Q: The target is an HPt domain-containing protein from Pseudoalteromonas.

Target sequence: MPISEQFIDKSITELNVLIQLEKDVGISVLARLVNLFIDELVTMANQLDTAISNADIIKIREIMHVLKNSAALYGAAPLAALATQLHDSPPPTTEENLHAALVIKHNLDKTRDAYQIMSNSIAI

Starting minibinder: MFEEYLERLRTTTDEDEAEETLDLILEYMKDYIRDNGMLEDVRNFGSVEESAFKLLSLISRSENPSEERVGLAAFMAAVFKMYQREVAAAQ

Co-folded model of the target and the binder:
Amino acid sequence: MPISEQFIDKSITELNVLIQLEKDVGISVLARLVNLFIDELVTMANQLDTAISNADIIKIREIMHVLKNSAALYGAAPLAALATQLHDSPPPTTEENLHAALVIKHNLDKTRDAYQIMSNSIAI
Amino acid sequence: MFEEYLERLRTTTDEDEAEETLDLILEYMKDYIRDNGMLEDVRNFGSVEESAFKLLSLISRSENPSEERVGLAAFMAAVFKMYQREVAAAQ
Repeated sequence: MPISEQFIDKSITELNVLIQLEKDVGISVLARLVNLFIDELVTMANQLDTAISNADIIKIREIMHVLKNSAALYGAAPLAALATQLHDSPPPTTEENLHAALVIKHNLDKTRDAYQIMSNSIAI
Repeated sequence: MFEEYLERLRTTTDEDEAEETLDLILEYMKDYIRDNGMLEDVRNFGSVEESAFKLLSLISRSENPSEERVGLAAFMAAVFKMYQREVAAAQ
């Protein structure tokens, strides 16, 4: 398998999801998909920063819906779980929602960095 | 019908046909999530469409477009499977 385990942070990534995706799409398409996911994470990070600054809880939930699906598809299970929790079971106050969103933003940034390392390691 | 579109995407040598076929695949998925009441997914489907066409564009400029379109079709099937799981979970 061309994906090297030494470049995969298992605290962020569910390896078996990526192995199955590579098997289905081939390594070349997987490499392109990983780069698209990184771009999506960058976009969502910026949108999330703006939504947090504006205390826009509705926008935060919209971002969480996209994030939970995208993160799950690419094997970022802890990030997907955090996004799912905030989307499905939001806390009652604005302040609690903003705090949860900040925690998710931190984890999103770590996920982006981990997938960039993985992307750099994939031979095409 | 969905499988027929996937097969066409895998086998075509015509870039215009590939683009039209991808559009049909995406419309099929959008209809599916709408018909099953997944309204948030419908609202966000534009980003899925954008990513799919970006991938097709990258593939068209690659060394082996025909081979990579097979991977694209497999990815579309994986995305559809994700939606099917969401629909099942909502029921």

All structures and binding effects here are computed predictions, not experimental measurements.

What does the binder mutation F75I do?

A: It is predicted to weaken binding greatly. F75, on helix 4, rests against target L33 and L73, and with isoleucine the binder has no reliable placement. The smaller, branched side chain probably cannot fill this hydrophobic patch as the ring does.

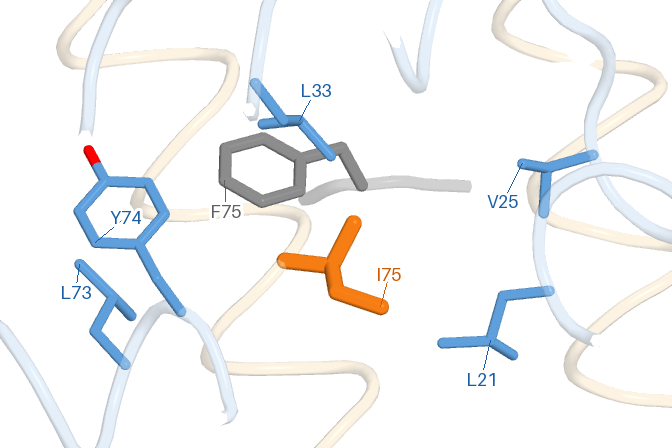
F75I, with the old side chain gray, the new one orange, and target L21, V25, L33, L73 and Y74 blue. In every panel, a dashed line is a polar contact in that particular model; a bond that most other predictions lack is treated as absent in the text.

Q: What about N44S/G71A?

A: Predicted affinity is much lower. On helix 3, serine only grazes target V66, which N44 leaned on. On helix 4, A71 meets target V25 and V29 more fully than glycine did, but binder A74 loses its contact with V25. Either mutation could be responsible.

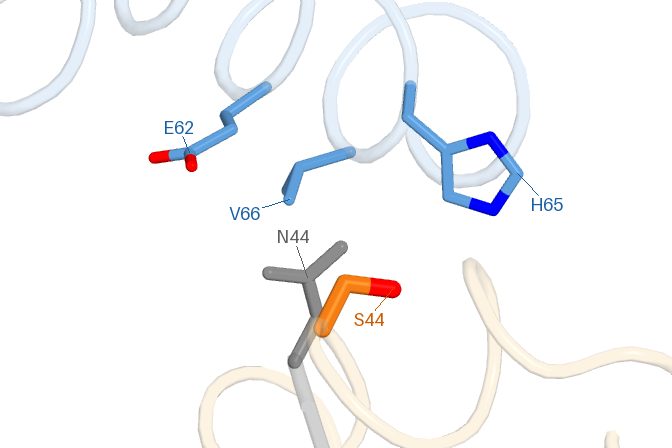
N44S beside target E62, H65 and V66.

Q: And D41L/F75L?

A: The calculation strongly disfavors it and yields no dependable complex. D41, on helix 3, hydrogen-bonds to target H65 and N69, which a leucine side chain cannot do. The F75 ring goes too, so the two costs cannot be separated.

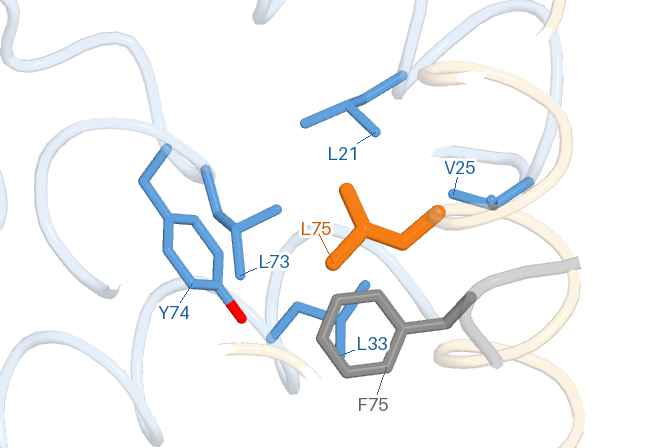
F75L among target L21, V25, L33, L73 and Y74.

Q: How does D41H/L55I fare?

A: It is predicted to bind far more weakly, with no clear binding mode. Histidine removes the carboxylate at 41, while isoleucine reshapes a helix 3 side chain that lay against target R32, L33 and L36. Either may spoil the fit.

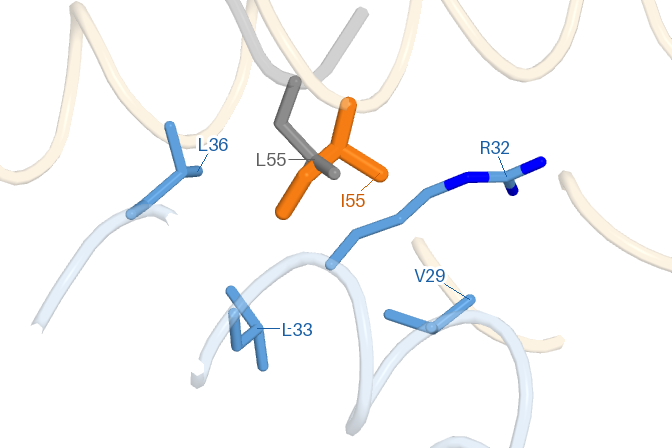
L55I with target V29, R32, L33 and L36.

Q: What happens with L72R/A74I?

A: This helix 4 pair is expected to hurt badly, and its placement is uncertain. L72 only brushes target V29, whereas A74 sits against target D24 and V25. Isoleucine may crowd that surface, or arginine may be a poor substitute for a hydrophobic residue.

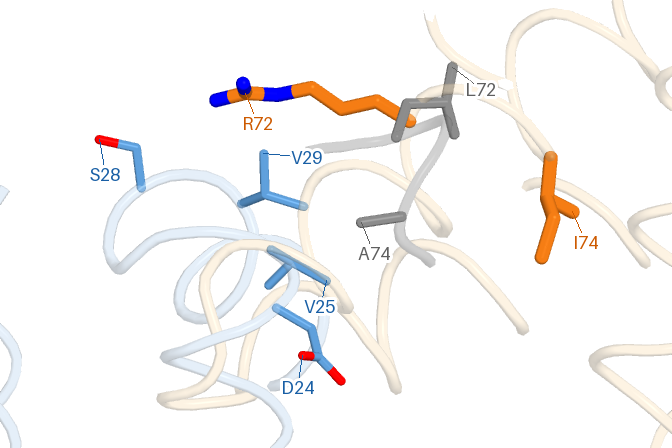
L72R/A74I laid onto the incumbent's pose, near target D24, V25, S28 and V29.

Q: And L55H alone?

A: Predicted affinity falls sharply, and no convincing complex forms. Leucine lies against target L33, L36 and R32, a largely greasy surface that probably suits a polar ring poorly.

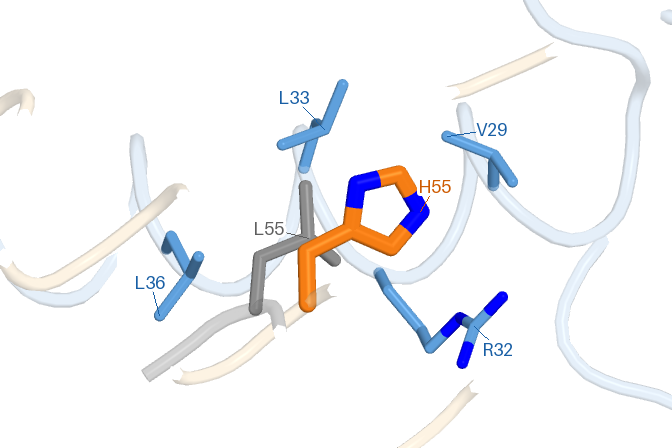
L55H facing target V29, R32, L33 and L36.

Q: What does L72A do?

A: It is heavily disfavored, leaving the binder without a settled position. The faint contact between L72 and target V29 does not explain this; perhaps leucine supports the binder's own fold.

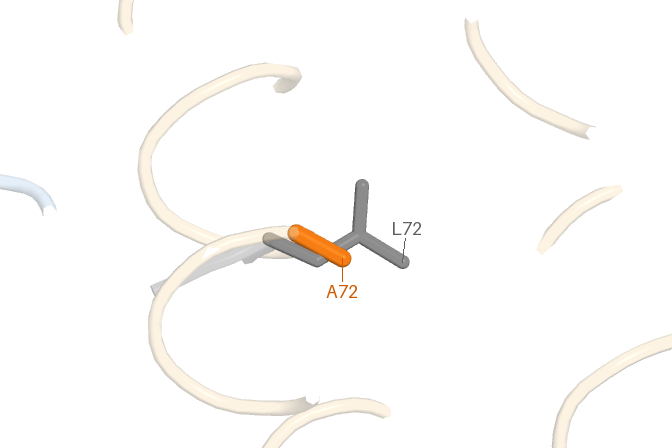
L72A laid onto the incumbent's pose, with no target residue close enough to draw.

Q: How about S62K?

A: Binding is predicted to be much weaker, with no reliable arrangement of the chains. S62 lies in a loop at the edge of target R32, so lysine may bring two positive charges together.

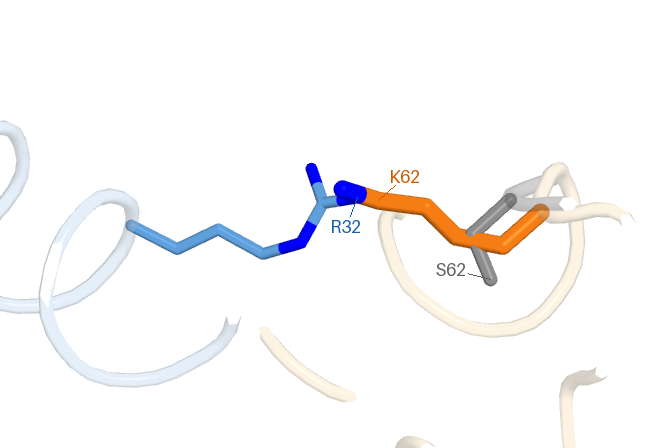
S62K overlaid on the incumbent's pose, beside target R32.

Q: And N44L/F75V?

A: This is expected to hurt greatly, and the binder cannot be placed with confidence. Valine may be too short to span target L33 and L73 as F75 does, though replacing the amide beside target V66 could also contribute.

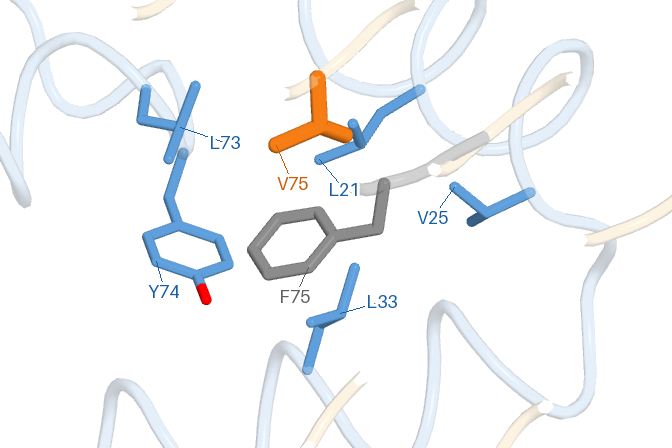
F75V with target L21, V25, L33, L73 and Y74.

Q: What comes of D41M/E68R?

A: Predicted affinity is far lower, with the complex unresolved. E68, on helix 4, touches target V29 and forms a salt bridge with target R32, which arginine would probably repel. Methionine also gives up the hydrogen-bonding carboxylate of D41.

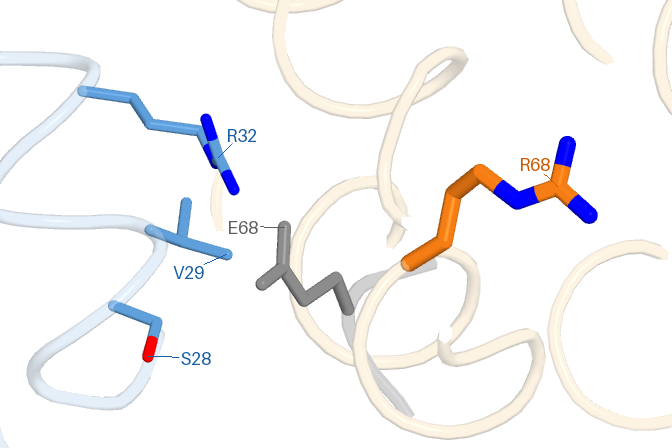
E68R overlaid on the incumbent's pose, near target S28, V29 and R32.

Q: And E40R/L55F?

A: The calculation strongly disfavors the pair and finds no trustworthy placement. E40, on helix 3, lies against target H65 and hydrogen-bonds to target H87. Reversing its charge may disrupt this, and phenylalanine may be too bulky at 55.

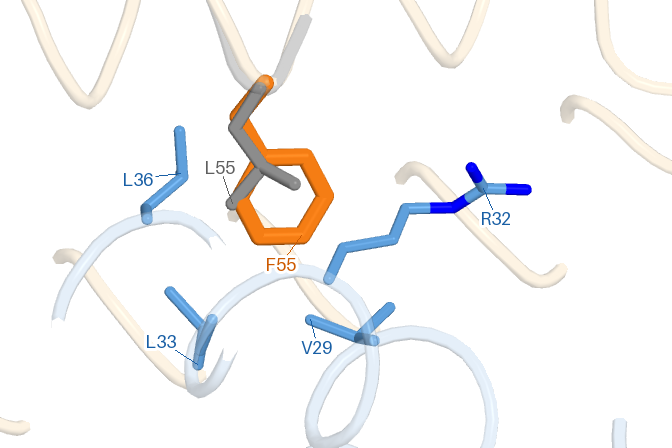
L55F laid onto the incumbent's pose, with target V29, R32, L33 and L36.

Q: What does A74G do?

A: It is predicted to bind far more tightly and replaces the starting design as the incumbent. Alanine pressed against target D24 and V25; glycine only skims them, and binder L55 gains contact with target V29. Removing the methyl group plausibly lets the helices seat better.

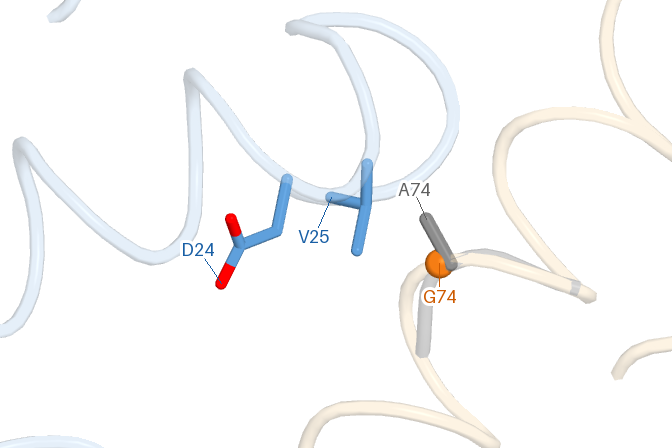
A74G opposite target D24 and V25.

Q: With G74 in place, how does L72A fare?

A: Predicted affinity is much lower than the incumbent's. Both side chains merely graze target V29. Binder D41 gains a hydrogen bond to target H65 and binder N44 nestles against it, while binder E86 loses its bond to target N69. These distant shifts suggest an indirect, structural role for L72.

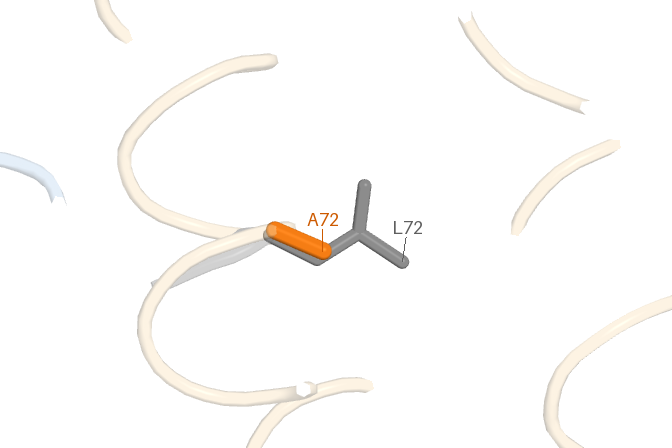
L72A, with no target residue near enough to show.

Q: And S62Q?

A: It is expected to weaken binding greatly, leaving no well-defined complex. Glutamine is neutral, so repulsion from target R32 cannot account for both replacements at 62. Serine's slight contact explains little; the loop may need its small size or local hydrogen bonding.

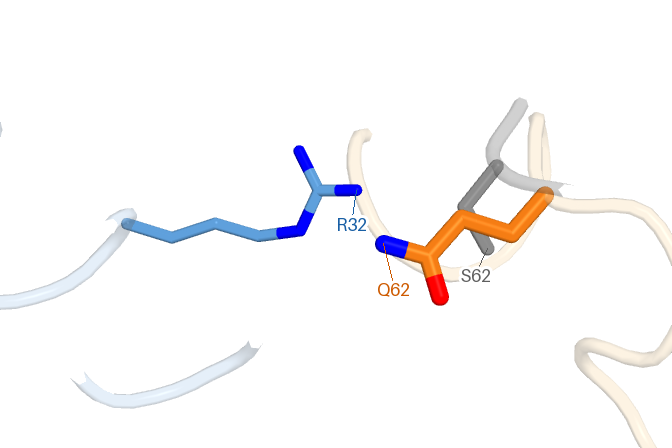
S62Q laid onto the incumbent's pose, beside target R32.

Q: What about D23R/E86N?

A: The calculation favors it, and it becomes the incumbent, keeping G74. On helix 4, N86 hydrogen-bonds to target N69 as glutamate did. Position 23, on helix 2, has no lasting target contact before or after. Binder D41 gains a hydrogen bond to target H65, and binder L55 gains contact with target L36, both also seen in the starting design. Neither mutation can be credited alone.

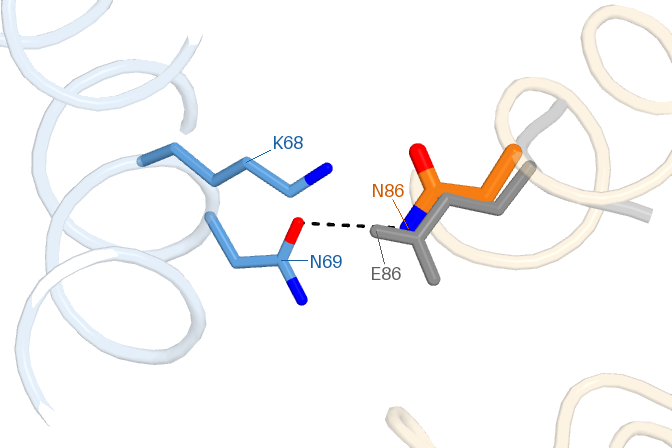
E86N beside target K68 and N69.

Q: How does G74L compare with that?

A: It is predicted to bind far more weakly, with no secure placement. Glycine just reaches target D24 and V25, and leucine probably collides with them. That fits glycine outranking alanine and the poor showing of the variant containing I74.

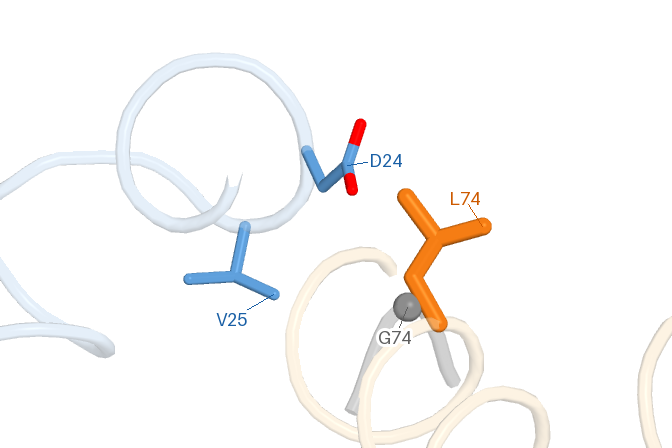
G74L overlaid on the incumbent's pose, opposite target D24 and V25.

Q: And F75V/Y83W?

A: Predicted affinity drops steeply. V75 keeps target L33 and picks up V25 but loses L73, while W83, on helix 4, gives up tyrosine's light touch on target N69. Binder K54 gains a salt bridge to target D39, yet binder L55 loses target V29 and L33, and binder N44 loses its hydrogen bond to target H65. The missing F75 ring is a plausible cause, though this pair does not isolate it.

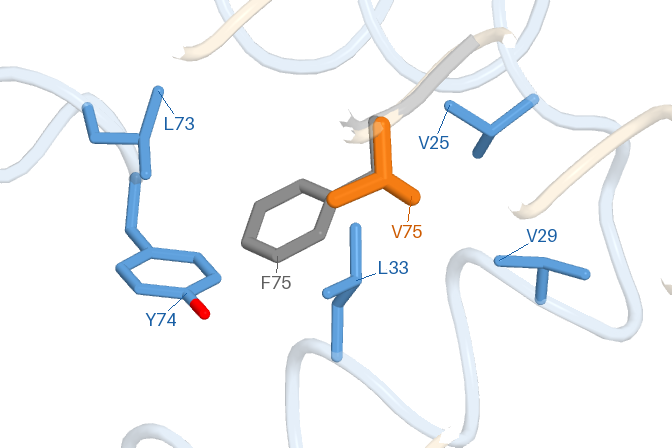
F75V among target V25, V29, L33, L73 and Y74.

Q: Which variant ranks best overall?

A: D23R/A74G/E86N, with a confidently modelled interface and far higher predicted affinity than the start.

Its sequence: MFEEYLERLRTTTDEDEAEETLRLILEYMKDYIRDNGMLEDVRNFGSVEESAFKLLSLISRSENPSEERVGLAGFMAAVFKMYQRNVAAAQ

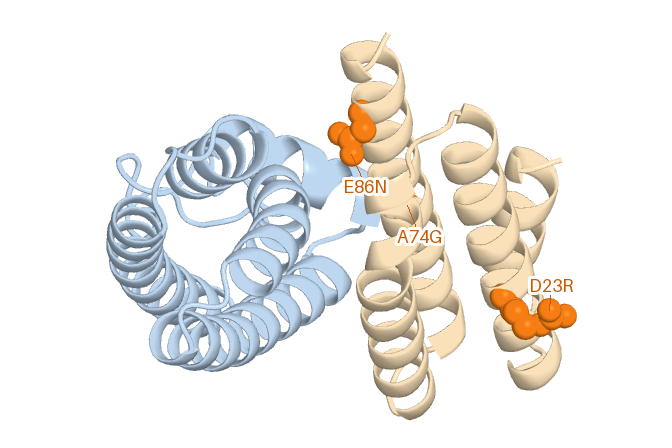
The final complex, with the target pale blue, the binder pale orange and side chains differing from the start as orange spheres.

Q: What does this target want from a binder?

A: The predictions favor a closely fitted hydrophobic center: phenylalanine at 75 against target L33 and L73, and leucine at 55 against target V29, R32, L33 and L36. Binder K54 and L58 also cover L36, though neither is varied.

Around that center they favor acidic and amide side chains. Binder E68 pairs with target R32, and binder E40 with target R61 and H87. Binder D41, N44 and N86 form hydrogen bonds around target H65 and N69, with binder M82 resting on N69. The evidence for these polar preferences is less direct, since those positions change only in double mutants.

The predictions also favor glycine at 74, opposite target D24 and V25, and keeping S62 and L72 despite their scant contacts. They argue against bulk at 74, longer side chains at 62, a smaller aliphatic residue at 75, histidine at 55 and, more tentatively, positive charge facing target R32 or R61.